An isoleucine on a strand of the target, an HMA domain-containing protein from a Deltaproteobacteria bacterium, offers both its side chain and its backbone to a helical minibinder. All structures and binding effects here are computed estimates that would need experimental confirmation.

Target sequence: MVALNGHKQASKAEIGFETFPCEPCATEAGKLLQSLQGMIQITFDPAVERLAVFFDPKGVKIPSILATLQSFGLKPKVVSIASPIDQAAQQ

Starting binder: SLAEELKSLSVDEAKEVARKKGKEPGKEENVNILIDMMEDDLEDIQKAAENGEEDLSEAEVEARKEEAKNEYATIIASILN

Predicted complex (target, then binder):
């Protein structure tokens, strides 16, 4: 279960890349993503070459997440999206 | 292209395209979730204009909605490949 940190709902997106970023690049891209209002949690997993983002869809939109990664020079592709989970569903 | 085709479709037409082209399990569901997110984004744009939160003309509101539709169409096309 992912902590919502005061957000009322969370969605999850799994993002792949044409070329998965190296650890220093992933760290810097993660800082940029975390600065987006509505971003809850970010996990780069090099073992499966995926970025998992948990976000409040009322705060940040998927096109903005992708644009941020693209501005850093990455080529992201959405692999999967899960429906929003609100606080009531977690309990 | 699929992205250009999707830009001109209604919600129902886009869902039918996802059903026909979503070969792998879960792709149709992913696209349907994304369409729902798009509809929420469009509603947010409309509500912000109606509440006076932004000083936008009707034309500017429609331009923002069209931009959002295009962004989502590109993402949907990428999922459906």
């Amino acid at each position: 279960m992912v902590a919502l940190n005061g957000h009322k709902q969370a969605s999850k997106a799994e993002i792949g890349f044409e070329t998965f970023p190296c650890e220093p690049c992933a760290t810097e891209a993660g800082k940029l993503l975390q600065s987006l209002q509505g971003m809850i949690q970010i996990t780069f997993d090099p073992a499966v070459e995926r970025l998992a983002v948990f976000f409040d869809p009322k705060g940040v939109k998927i096109p903005s997440i992708l644009a941020t990664l693209q501005s850093f020079g990455l080529k992201p592709k959405v692999v999967s999206i899960a429906s929003p989970i609100d606080q009531a569903a977690q309990q | 292209s699929l992205a250009e085709e999707l830009k001109s479709l209604s919600v129902d037409e886009a869902k039918e395209v996802a059903r026909k082209k979503g070969k792998e399990p879960g792709k149709e569901e992913n696209v349907n979730i994304l369409i729902d997110m798009m509809e929420d984004d469009l509603e947010d744009i409309q509500k912000a204009a109606e509440n006076g939160e932004e000083d936008l003309s009707e034309a500017e509101v429609e331009a923002r909605k069209e931009e959002a539709k295009n962004e989502y169409a590109t993402i949907i096309a990428s999922i459906l490949n």

That isoleucine, the target's Ile81, lies against the binder's third helix. The binder's fourth helix covers the target's Val78, on a strand, and Pro63 and Leu66, on a helix. The starting binder is initially the best design so far.

The first candidate is Ile33Asp/Leu34Tyr. Both original residues touch the target's Ile81, and Ile33 also reaches Ala82 and Ser83. The predicted effect on binding is strongly unfavorable. No reliable bound arrangement emerges. A charge beside a nonpolar side chain could be responsible, as could a bulky ring.

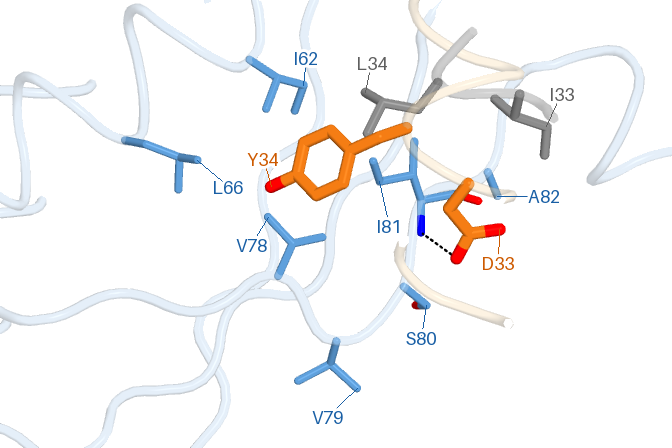
Ile33Asp/Leu34Tyr near the target's Ile81 and Ala82, with old side chains gray, new ones orange and target residues blue. In every panel, a dashed line is a polar contact in that particular model; some don't hold up in repeat predictions, and the text doesn't count them.

Asn30Ala/Ile75Tyr replaces an asparagine that touches the target's Ser80 and hydrogen-bonds to its Ile81 backbone, and an isoleucine nestled among its Pro63, Leu66 and Val78. Predicted recognition is far poorer than in the best design so far. The complex cannot be modelled with confidence. Alanine has no side-chain hydrogen bond to offer, and tyrosine may be too large.

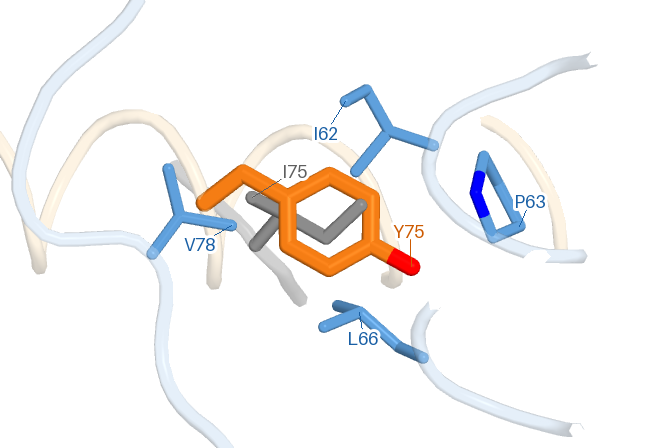
Ile75Tyr with the target's Ile62, Pro63, Leu66 and Val78.

Ile33Val/Ile79Lys alters the binder's contacts with the target's Ile81 to Ser83 and with Val78, respectively. This candidate should bind about as well as the best design so far. Val33 keeps the same partners, while Lys79 hydrogen-bonds to the backbone of the target's Val79, perhaps offsetting lost nonpolar contact. Neither substitution is kept.

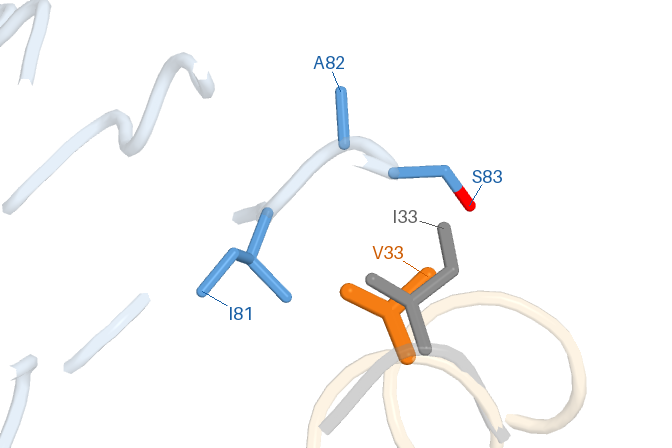
Ile33Val with the target's Ile81, Ala82 and Ser83.

In Leu34Met/Tyr72Phe, the original residues meet the target's Ile81 and Pro63, respectively. Predicted affinity falls. Phe72 still touches Pro63, and Met34 reaches Ile62 as well as Ile81, but the binder's Met37 loses Ile81. The new methionine may disturb its neighbor, although the missing tyrosine hydroxyl could also matter.

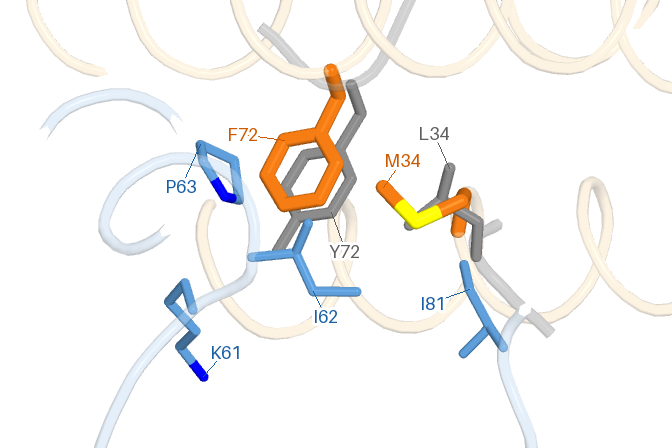
Leu34Met/Tyr72Phe with the target's Ile62, Pro63 and Ile81.

Met37Trp/Glu71Phe puts aromatic rings in place of a methionine touching the target's Ile62 and Ile81 and a glutamate lying against its Pro63. The computed verdict is heavily unfavorable. The binder finds no dependable placement, possibly because one or both rigid rings fail to fit where flexible chains did.

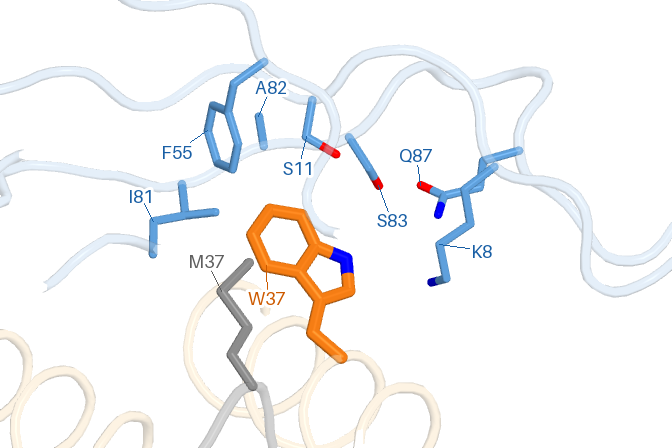
Met37Trp with the target's Phe55, Ile81 and Ala82.

Ile33Thr changes only the binder residue spanning the target's Ile81, Ala82 and Ser83. Modelled recognition roughly equals that of the best design so far, which stands. Threonine preserves these contacts. Like isoleucine and valine, it branches next to the backbone, so shape may matter more here than a wholly nonpolar surface.

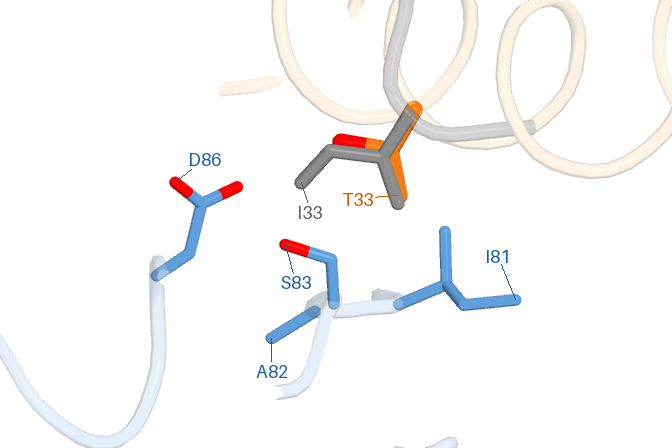
Ile33Thr with the target's Ile81, Ala82 and Ser83.

Glu29Lys/Asp41His replaces a glutamate with no stable target contact and an aspartate beside the target's Lys61. The candidate is expected to bind more tightly and becomes the best design so far. Lys29 forms a salt bridge with the target's Asp86, while His41 stays against Lys61. The new charge pair is a plausible cause, though the substitutions are not tested separately.

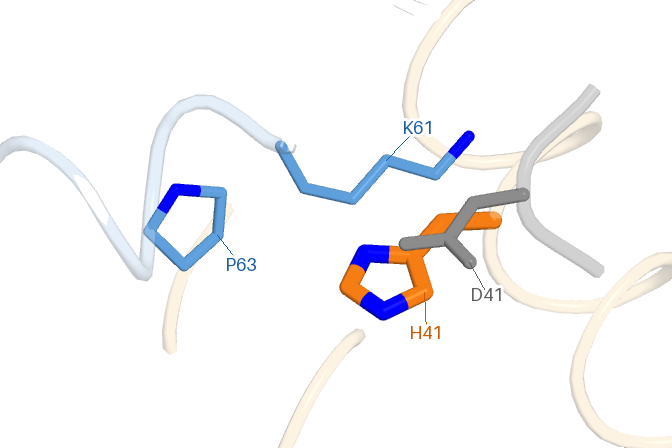
Asp41His with the target's Lys61 and Pro63.

Glu71Leu/Ile79Ala changes fourth-helix residues that rest on the target's Pro63 and Val78. Predicted affinity drops sharply. Leu71 maintains contact with Pro63, but Ala79 only grazes Val78. Alanine is probably too short to cover the strand, although losing the glutamate may contribute.

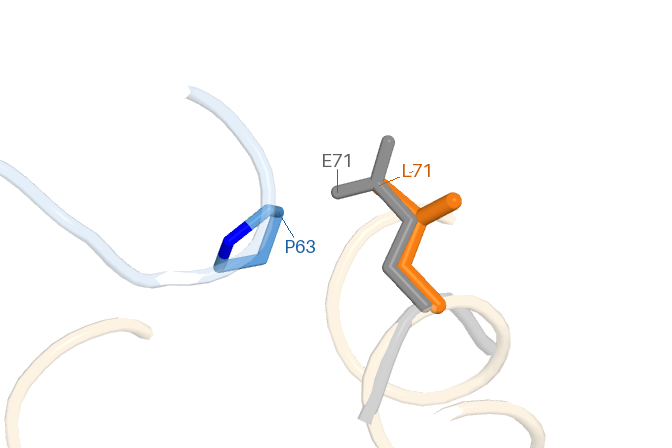
Glu71Leu with the target's Pro63.

Asn30Lys/His41Lys exchanges the binder's hydrogen-bond partner for the target's Ile81 backbone, along with the histidine beside the target's Lys61. The prediction is markedly unfavorable. No convincing complex forms in the model. Lysine may be unable to copy asparagine's short-range bond, and Lys41 would bring like charges together.

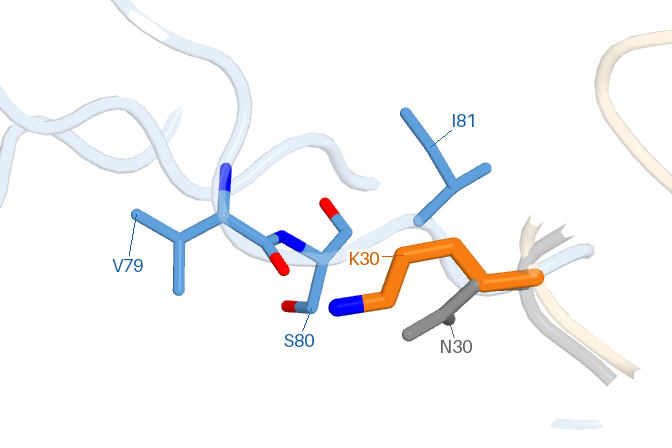
Asn30Lys, laid onto the earlier design's pose, with the target's Val79, Ser80 and Ile81.

Ile79Leu moves the branch point of the binder side chain that touches the target's Val78. Predicted recognition improves, making this the best design so far. Leu79 now lies against the target's Val79, and the binder's Ser78 gains a backbone hydrogen bond with the target's Lys77. Leucine's shape may let the helix settle better along the strand.

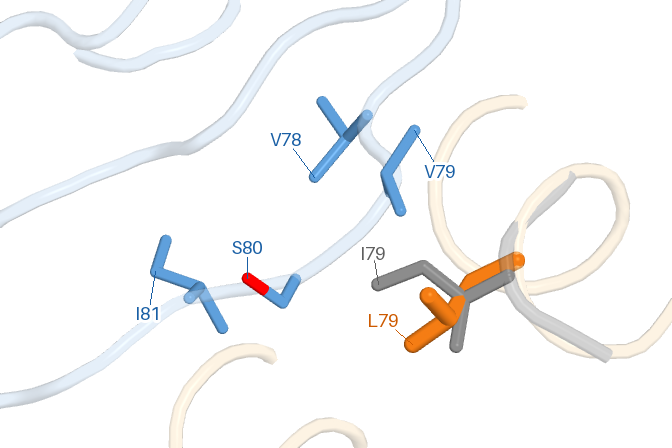
Ile79Leu with the target's Val78, Val79 and Ser80.

Ile33Thr/Ser78Gln revisits the isoleucine beside the target's Ile81 and lengthens the serine that touches and bonds to its Lys77. This candidate should bind more tightly still, and both substitutions are carried forward. Thr33 touches Ile81, Gln78 retains the Lys77 interactions, and Leu79 meets the target's Val78. Since Ile33Thr alone was neutral in an earlier background, glutamine is the likelier contributor, though the contacts do not clearly show why.

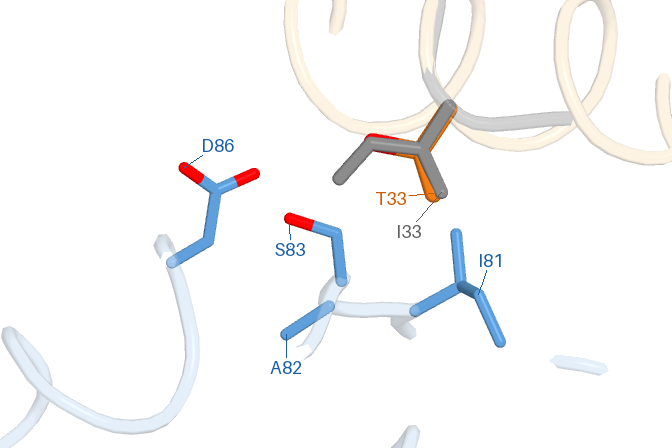
Ile33Thr with the target's Ile81, Ala82, Ser83 and Asp86.

Leu79Val shortens the binder residue covering the target's Val78. Computed affinity decreases. The valine still reaches Val78, but the binder's Gln78 trades its backbone hydrogen bond with Lys77 for a bond to the target's Val78 backbone. Binder residues Ile75 and Lys29 also lose close packing with Pro63 and Asp86, suggesting that the whole binder shifts slightly.

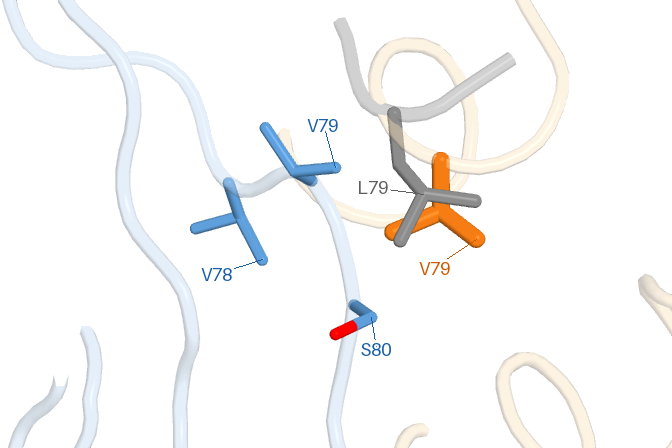
Leu79Val with the target's Val78, Val79 and Ser80.

Asp44Trp replaces an aspartate that forms salt bridges with the target's Lys58 and Lys61. The predicted effect is unfavorable. Tryptophan leans against Lys61 but cannot pair with its charge, and the binder's Ile75 loses Pro63. These loop lysines apparently favor an acidic partner over added surface.

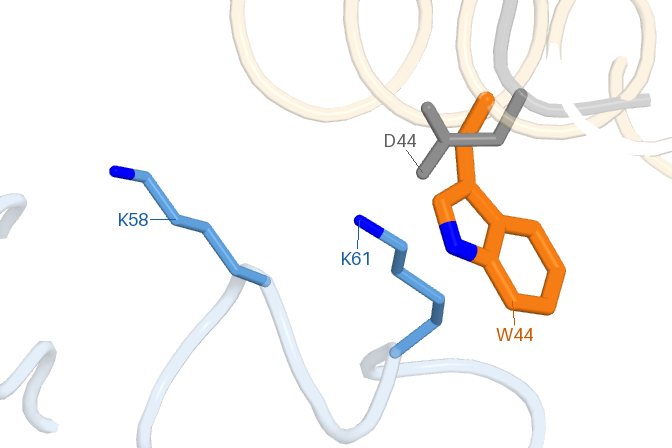
Asp44Trp with the target's Lys58 and Lys61.

Asn30Gly/Tyr72Gly removes the side chains that meet the target's Ser80 and Ile81 and its Pro63. Recognition is predicted to be much poorer than in the best design so far. The binding mode becomes uncertain. Besides giving up contacts, the glycines may destabilize both helices.

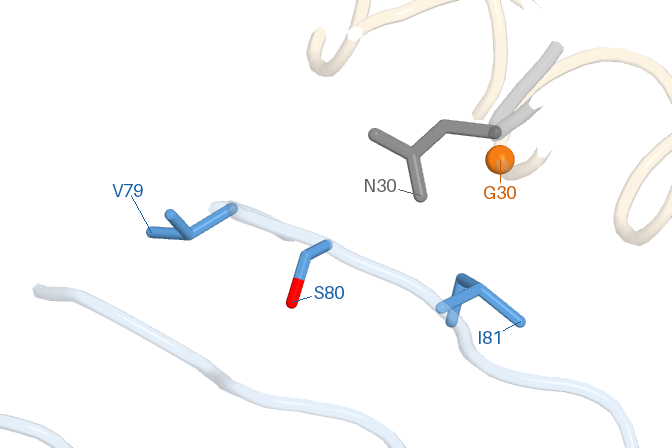
Asn30Gly with the target's Val79, Ser80 and Ile81.

Lys29Asn/Thr33Ser alters the binder's salt-bridge partner for the target's Asp86 and its threonine against Ile81. The candidate should bind less tightly than the best design so far. Asn29 only brushes Asp86, and Ser33 makes faint contact with Ile81, Ser83 and Asp86. Losing the charge, the branch or both probably explains the decline.

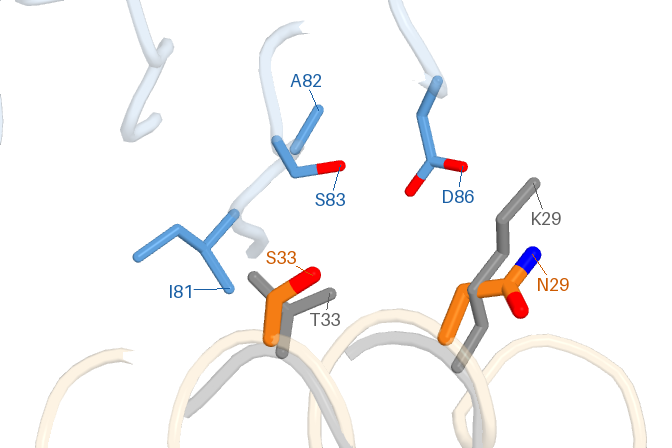
Lys29Asn/Thr33Ser with the target's Ile81, Ser83 and Asp86.

Lys27Leu/Leu79Phe changes a lysine that skims the target's Val79 and the leucine on its Val78. Predicted affinity goes down. Leu27 has no lasting target contact, and Phe79 moves over to the target's Val79. The binder's Thr33 gains Ala82, but Gln78 no longer lies snugly against Lys77. The ring may be too bulky, though its effect is not isolated.

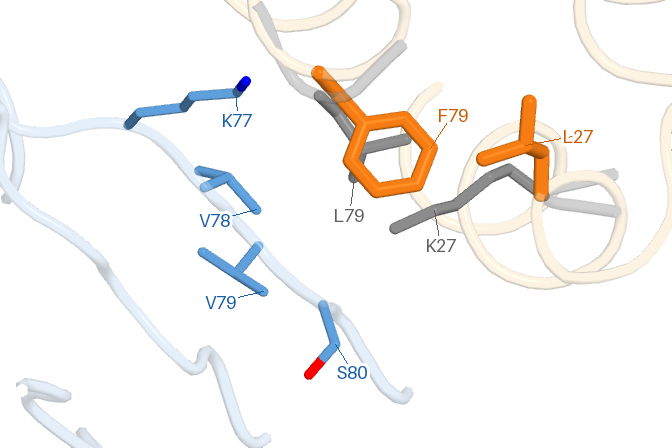
Lys27Leu/Leu79Phe with the target's Lys77, Val78 and Val79.

The best design overall carries Glu29Lys/Ile33Thr/Asp41His/Ser78Gln/Ile79Leu. Its interface is modelled with confidence, and it is predicted to bind far better than the starting binder.

Final sequence: SLAEELKSLSVDEAKEVARKKGKEPGKEKNVNTLIDMMEDHLEDIQKAAENGEEDLSEAEVEARKEEAKNEYATIIAQLLN

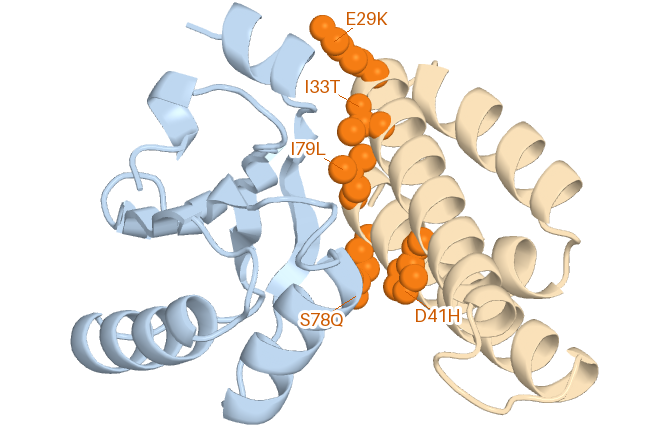
The final complex, with the target pale blue, the binder pale orange and side chains that differ from the start as orange spheres.

The predictions favor a binder that surrounds the target's Ile81 with moderately sized side chains: Leu34, Met37 and a branched residue at position 33, with Asn30 bonding to the target backbone. Every candidate lacking that asparagine fares much worse, although each carries a second substitution. On the fourth helix, they favor Ile75 among the target's Ile62, Pro63, Leu66 and Val78, with Glu71 and Tyr72 against Pro63. Leucine is preferred at binder position 79, next to Gln78 on the target's Lys77.

Around this core, the models favor complementary charges, with binder Lys29 facing Asp86 and Asp44 facing Lys58 and Lys61, while His41 also rests on Lys61. They argue against introducing large aromatic rings, trimming contact residues to glycine or alanine, and giving up the salt bridges.